# Mutating a minibinder against a Crp/Fnr family transcriptional regulator

A tyrosine marks one edge of the site on this target, a Crp/Fnr family transcriptional regulator from Eubacteriales. Beside it lies a mostly helical patch of leucines and a phenylalanine, bordered by acidic residues. All structures and binding effects described here were predicted by a model, not measured at the bench.

Target sequence: MDENLLKLLELVEKDKVLFQLLRQCPYEILRNFKVRKYKDSRFVLKQGEIYNTFYIVASGYADIYVESEHGKKYLLCTYTKGDYIGELELFSQVGYISRVEARGDVTMLELDRTYFVKWIRMDNNFNEYMIRTLCSNSYRMCANMGQNTLYTLKQRICQYLVGNAGADGKLRFVVSSEILSQKMAVTQRSVNRVLKQLKEQGLIELNKGNIAIKDYDALNRERN

Starting binder, 64 residues: MEIIKKWIKNEPILATLLILYKETGDPEAAELARKFAKRDPEIEKEMEKELEKIEEELEEEEEE

Folding the sequences together gives this model.
Amino acid sequence: MDENLLKLLELVEKDKVLFQLLRQCPYEILRNFKVRKYKDSRFVLKQGEIYNTFYIVASGYADIYVESEHGKKYLLCTYTKGDYIGELELFSQVGYISRVEARGDVTMLELDRTYFVKWIRMDNNFNEYMIRTLCSNSYRMCANMGQNTLYTLKQRICQYLVGNAGADGKLRFVVSSEILSQKMAVTQRSVNRVLKQLKEQGLIELNKGNIAIKDYDALNRERN
Amino acid sequence: MEIIKKWIKNEPILATLLILYKETGDPEAAELARKFAKRDPEIEKEMEKELEKIEEELEEEEEE
Repeated sequence: MDENLLKLLELVEKDKVLFQLLRQCPYEILRNFKVRKYKDSRFVLKQGEIYNTFYIVASGYADIYVESEHGKKYLLCTYTKGDYIGELELFSQVGYISRVEARGDVTMLELDRTYFVKWIRMDNNFNEYMIRTLCSNSYRMCANMGQNTLYTLKQRICQYLVGNAGADGKLRFVVSSEILSQKMAVTQRSVNRVLKQLKEQGLIELNKGNIAIKDYDALNRERN
Repeated sequence: MEIIKKWIKNEPILATLLILYKETGDPEAAELARKFAKRDPEIEKEMEKELEKIEEELEEEEEE
């Protein structure tokens, strides 16, 4: 117990990032941290499982993944000293939205959920630090969602064009960016970006805003 | 009026180290407290004063 507290404060004394995070942490909370070292990538938190510990990375690296329902694993980010894990899930006691894996050796500062919740109520410095980090992460996630929505729009536009083509591969009626905007419930600007991509790929032609299919088979592949 | 009460709100790390030193007598707690106190000359002066007080108290308890 007392050895853990000294070990914690030795790390904090040596590191400005950890000091800024913990500088106003109350005694009641500080004394309940554990300092743990994990070797050889042994630190793992599994997606979907419920954990009751708040983690701060004191040294090393931890990779954050999400697995799709099709089994693909996407690296979202890599955490290092001063980053923390569990704030999204601990308040509601829900399963982790992501998988966390250490990259080699890591040292973690560990705090039981009960003391994490108390800490949030007691420490404005930590709250501000956490709010700023959450805002930054949310901004980045919103930007990524916009990109993924645009690629989904591409698939929907390709499906609409293929679905309205006759046996000869030609559209049965005039299609414009305005019509697509209305059908897809998105802005014309978003539609025009996709149409530009499809034109550059050689899949369609644009004549005064009217769309003509140029390569039906390639367009059909893009809708999947 | 103990300095620990003052620092528990404003300098909780310093207060924590003083409490730990007082409870355990561990010289590593005192040394670490000095390192944190070096950030401010007035804090450093006050820390040395408080560490000396605690050391005297620990010596008196051992004699009993």

The binder's second and third helices covered the target's Leu9, Phe19 and Tyr27. Every mutation below is in the binder, and each design was compared with its parent, the best design up to that point.

## p.Asn10Thr + p.Thr16Ala + p.Glu64Gln

Predicted binding was about unchanged. Thr10 kept the backbone hydrogen bond that Asn10 had made to target Gln24. In the second helix, Thr16 had touched target Leu5, Tyr27 and Leu30, whereas the smaller alanine reached only Tyr27, suggesting that the other contacts were dispensable. Position 64, at the tail, had no lasting contact in either form. The parent was kept.

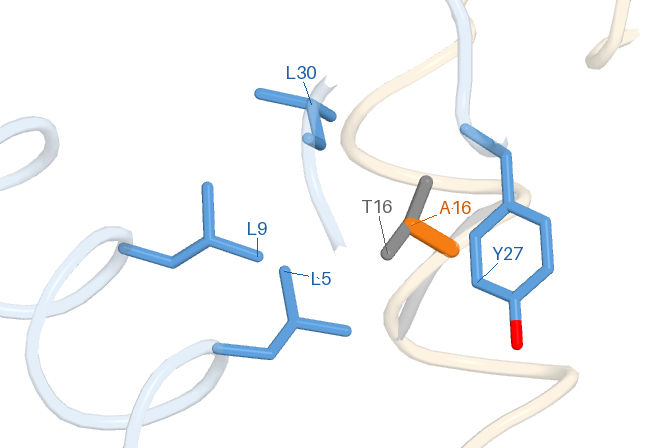
The p.Thr16Ala site near target Leu5, Leu9, Tyr27 and Leu30, with the old side chain gray, the new one orange and target residues blue. The close-ups each come from a single predicted structure, whose polar contacts are dashed; only those that persist from model to model count as bonds in the text.

## p.Asn10Phe + p.Ile13Tyr + p.Ile19Val

This design was far less likely to bind, by the model, which could not place it reliably. In the parent, Ile13 nestled against target Leu9, Phe19 and Arg23, Asn10 bonded to Gln24, and Ile19 rested on Tyr27. A bulky tyrosine at 13 may not have fitted, although the other two mutations could also have contributed.

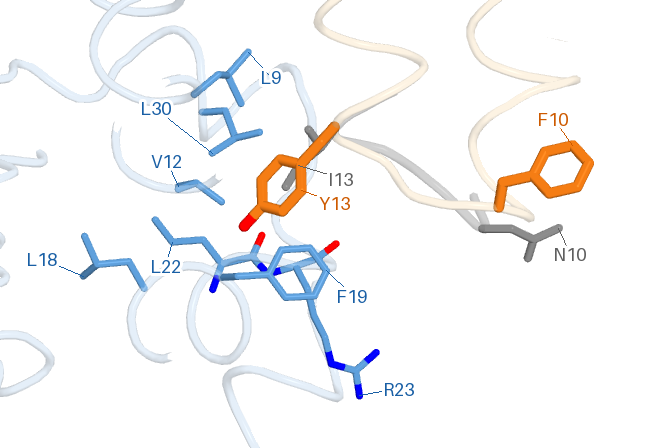
The p.Ile13Tyr and p.Asn10Phe sites with target residues including Leu9, Phe19 and Arg23.

## p.Thr16Tyr + p.Ala37Val

Computed binding went down sharply, and no dependable complex emerged. Binder Ala37 had made no lasting target contact, so the likelier cause was a large ring forced into Thr16's space among target Leu5, Tyr27 and Leu30. A disturbance of the binder's fold by Val37 could not be excluded.

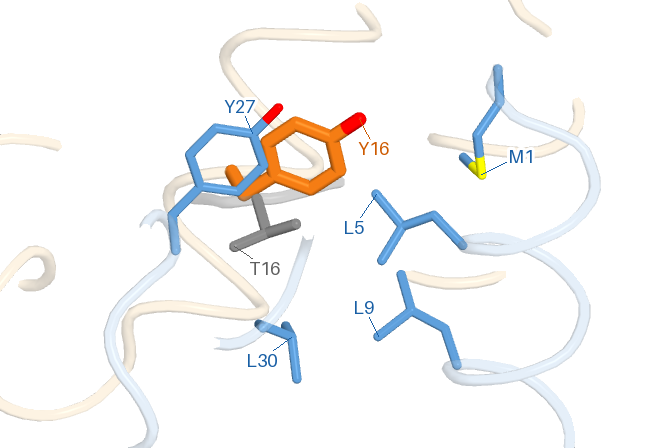
The p.Thr16Tyr site near target Leu5, Tyr27 and Leu30.

## p.Lys9Ser + p.Asn10Ser

The two serines left computed binding essentially level, and the parent stayed. Binder position 9 only grazed target Gln24 before and after, while Ser10 preserved the hydrogen bond to it. A bond made through the backbone needs no particular side chain, which may explain why asparagine, threonine and serine all served.

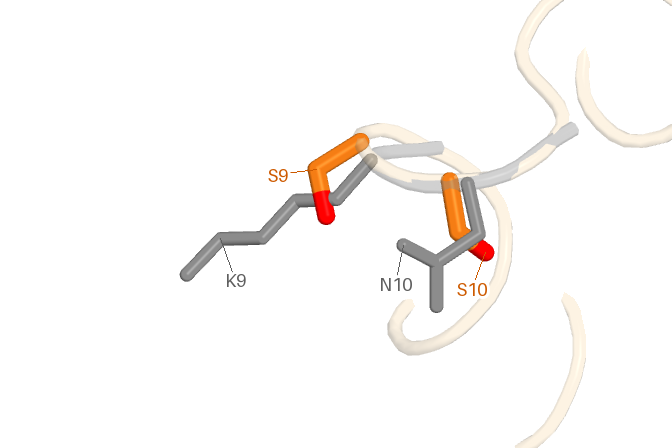
The p.Asn10Ser and p.Lys9Ser sites, with no target residue near enough to be drawn.

## p.Ile13Tyr + p.Glu28Tyr + p.Ala29Val

Predicted binding was much weaker, and the binder's position became uncertain. Glu28 had sat near the like-charged target Glu10, and Ala29 had brushed target Leu6. Removing that acid did not rescue the design. Tyr13 had now accompanied a steep drop with different partner mutations, strengthening the suspicion that it crowded target Leu9 and Phe19.

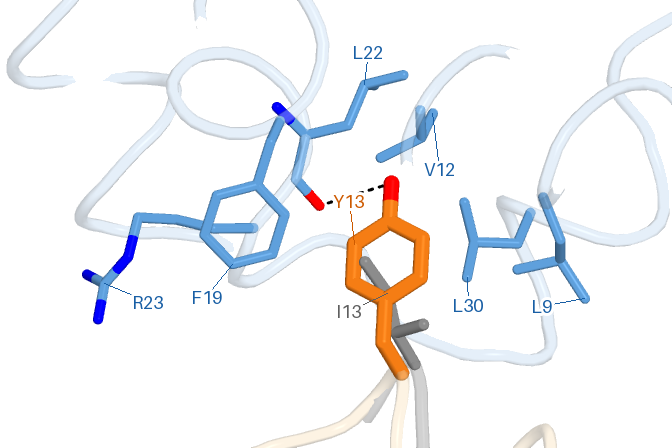
The p.Ile13Tyr site with target Leu9, Phe19 and Arg23.

## p.Pro12Glu + p.Thr16Leu + p.Thr24His

These mutations were predicted to impair binding severely, leaving no trustworthy arrangement. Binder Pro12 had lain against the target's Gln24 and Cys25 loop, and Thr24 against its Asp2. Losing a compact proline, enlarging position 16 beside target Tyr27, or adding the histidine ring could each have spoiled the fit.

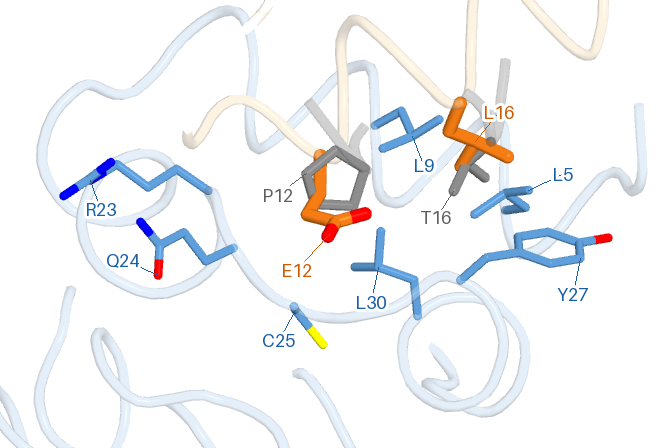
The p.Pro12Glu and p.Thr16Leu sites near target Gln24, Cys25, Tyr27 and Leu30.

## p.Pro12Leu + p.Phe36Trp

The model rated this pair far less likely to bind and found no convincing placement. Phe36, on the binder's third helix, had fitted among target Leu9, Val12, Glu13 and Phe19, where tryptophan may have been too broad. Pro12 was also replaced, however, and proline's rigidity may help shape the start of the second helix.

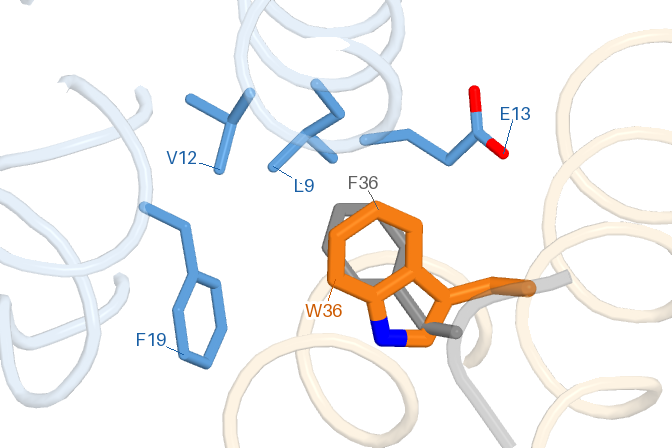
The p.Phe36Trp site with target Leu9, Val12, Glu13 and Phe19.

## p.Leu20Asp + p.Glu23Tyr

The design was predicted to bind much more weakly, with its docking unresolved. Binder Leu20 had covered target Asp2 and Leu6, while Glu23 only skimmed Tyr27. Aspartate at 20 would put a negative charge beside both an acid and a greasy side chain, a plausible reason for the loss.

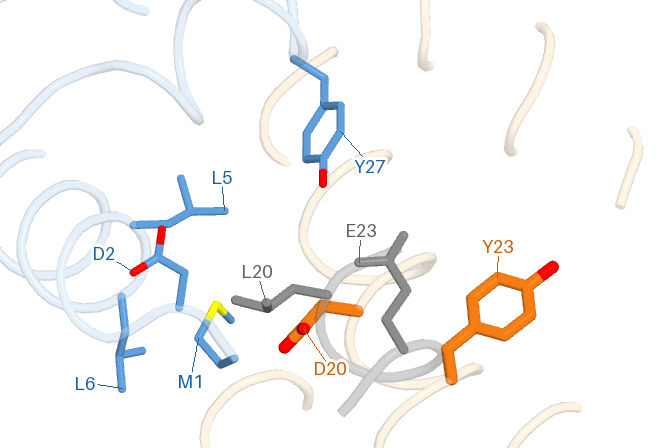
The p.Leu20Asp and p.Glu23Tyr sites near target Asp2, Leu6 and Tyr27.

## p.Thr16Ala + p.Leu20Ile + p.Glu28Arg

This combination was predicted to improve binding, and it became the parent. Where binder Glu28 had faced the like charge of target Glu10, Arg28 formed a salt bridge with target Glu3. Ile20 retained leucine's contacts with target Asp2 and Leu6 and added Leu5, which Ala16 gave up as it again touched only Tyr27. Better charge pairing and repacking could both have helped, but neither was tested alone.

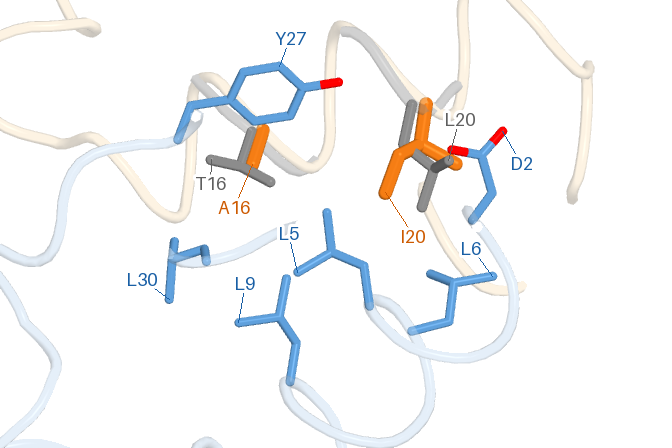
The p.Leu20Ile and p.Thr16Ala sites with target Asp2, Leu5, Leu6 and Tyr27.

## p.Asn10Gln + p.Ile13Trp + p.Phe36Arg

Computed binding fell far below that of the new parent, and the model settled on no credible complex. Binder Ile13 and Phe36 had both pressed on target Leu9 and Phe19. Extra bulk at one and a charge at the other probably disrupted this hydrophobic center. Gln10's effect on the bond to target Gln24 could not be judged.

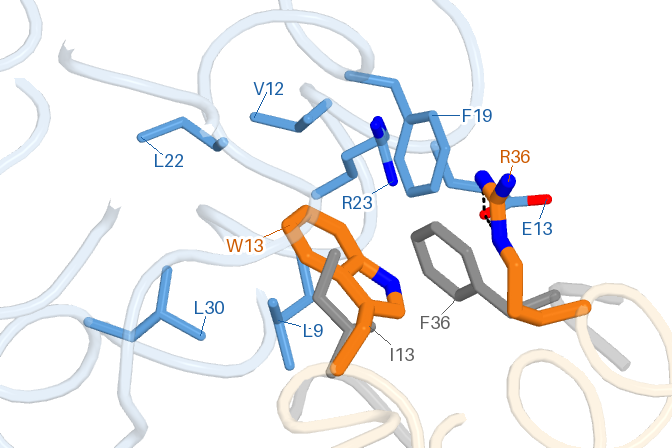
The p.Ile13Trp and p.Phe36Arg sites around target Leu9, Val12, Glu13 and Phe19.

## p.Leu17Phe + p.Ile19Ala

Predicted binding was far weaker. Phe17 still met target Leu9 and Ala19 still met Tyr27, but their surroundings shifted. Binder Leu32 lost target Leu9 and Glu13, and Phe36 lost Val12, while the second helix gained contacts with target Asp2, Leu9 and Leu30. The larger ring may have levered the third helix away.

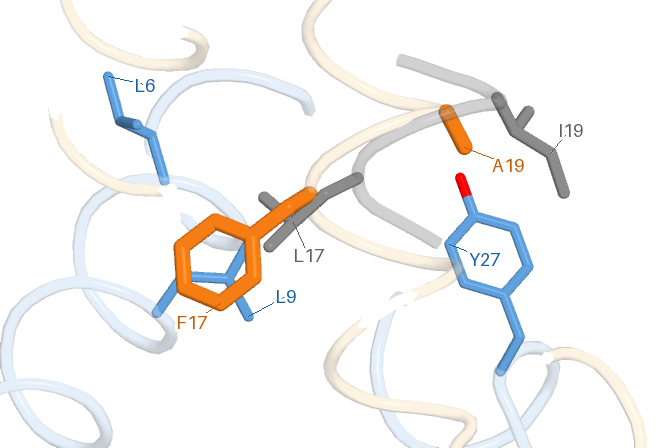
The p.Leu17Phe and p.Ile19Ala sites with target Leu6, Leu9 and Tyr27.

## p.Ile8Val + p.Ala16Met + p.Arg28Ser

By the model, this design was less likely to bind. Val8 lost Ile8's contact with target Tyr27, and Ser28 gave up the salt bridge to Glu3. Met16 reached beyond Tyr27 to target Leu9 and Leu30, but binder Asn10, Pro12 and Ile13 lost their holds on Gln24, Cys25 and Leu9, respectively. New hydrogen bonds from binder Asp26 and Arg39 to the target backbone apparently did not compensate.

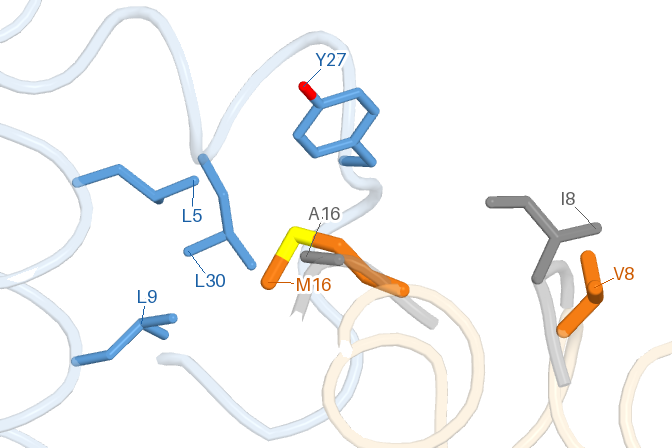
The p.Ala16Met and p.Ile8Val sites near target Leu9, Tyr27 and Leu30.

## p.Arg28His + p.Leu32Phe

The pair was predicted to impair binding greatly. His28 leaned on target Leu6 instead of bridging to Glu3, and histidine is usually uncharged at neutral pH. Phe32 kept leucine's contacts with target Leu9 and Glu10 but traded Glu13 for Leu6. Either the missing charge or the larger ring could have been costly.

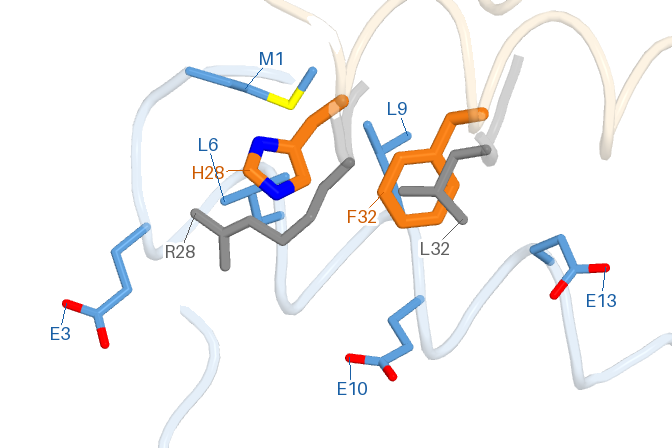
The p.Leu32Phe and p.Arg28His sites with target Glu3, Leu6, Leu9, Glu10 and Glu13.

## p.Ile19Tyr + p.Arg28Glu + p.Lys35Thr

Computed binding went down steeply. Glu28 exchanged the salt bridge to target Glu3 for its former position near Glu10. Tyr19 still touched target Tyr27 and Thr35 still touched Glu13, though without lysine's positive charge. The third helix probably became a poorer match for the target's acidic border.

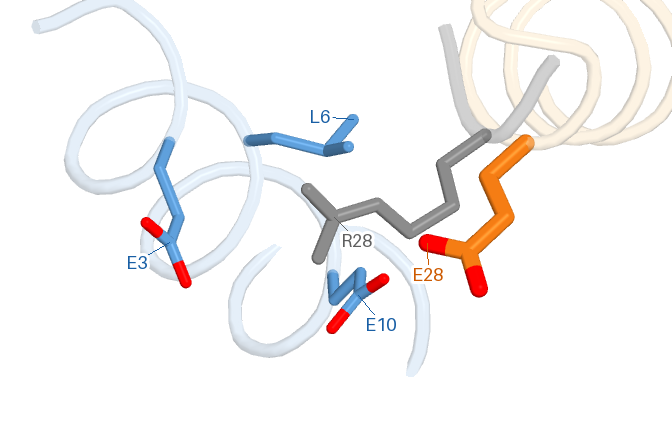
The p.Arg28Glu site with target Glu3, Leu6 and Glu10.

## p.Ile8Leu + p.Glu64Gln

This design was predicted to bind more tightly and replaced the parent. Leu8, in the binder's first helix, lay against target Tyr27 just as isoleucine had, and Gln64 made no lasting contact. A subtler fit or one less negative charge might have helped, but the contacts did not explain the gain.

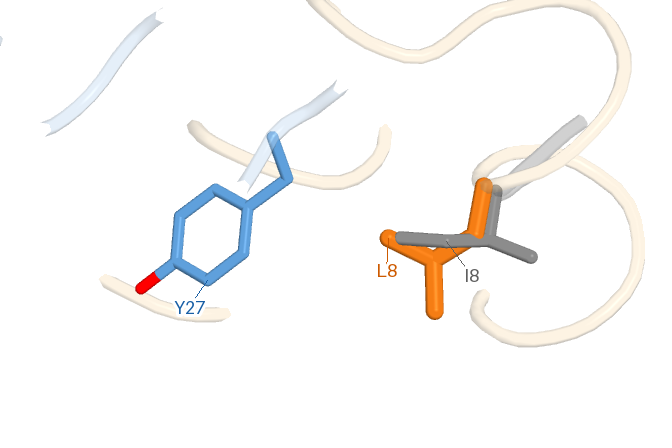
The p.Ile8Leu site beside target Tyr27.

## What the predictions favor at this site

The best design overall carried p.Ile8Leu + p.Thr16Ala + p.Leu20Ile + p.Glu28Arg + p.Glu64Gln, and its interface was modelled with confidence.

Final sequence: MEIIKKWLKNEPILAALLIIYKETGDPRAAELARKFAKRDPEIEKEMEKELEKIEEELEEEEEQ

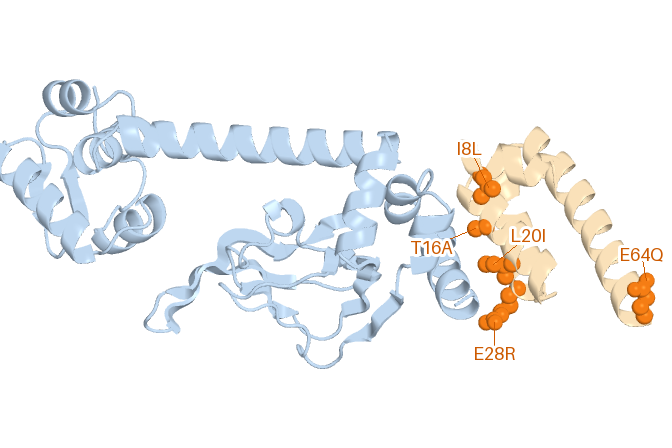
The final complex, with the target pale blue, the binder pale orange and side chains that differ from the start as orange spheres.

Because mutations always came in groups, single-position preferences remain inferences. The predictions favor a close hydrophobic fit around target Leu9 and Phe19, supplied by binder Ile13, Leu17, Leu32 and Phe36. Larger aromatics at any of these positions accompanied steep predicted losses.

Around target Tyr27, the model favors leucine at binder position 8, isoleucine at 19 and a small residue such as alanine at 16. Beside the target's Gln24 loop, it favors keeping Pro12, while position 10 accepts small polar residues. Position 20 suits an aliphatic side chain against target Leu5 and Leu6.

At the acidic border, the predictions favor Arg28 paired with target Glu3, and retaining Lys35 near Glu13. The main things to avoid are added bulk at the center, charge on the hydrophobic patch, and acids facing the target's acids.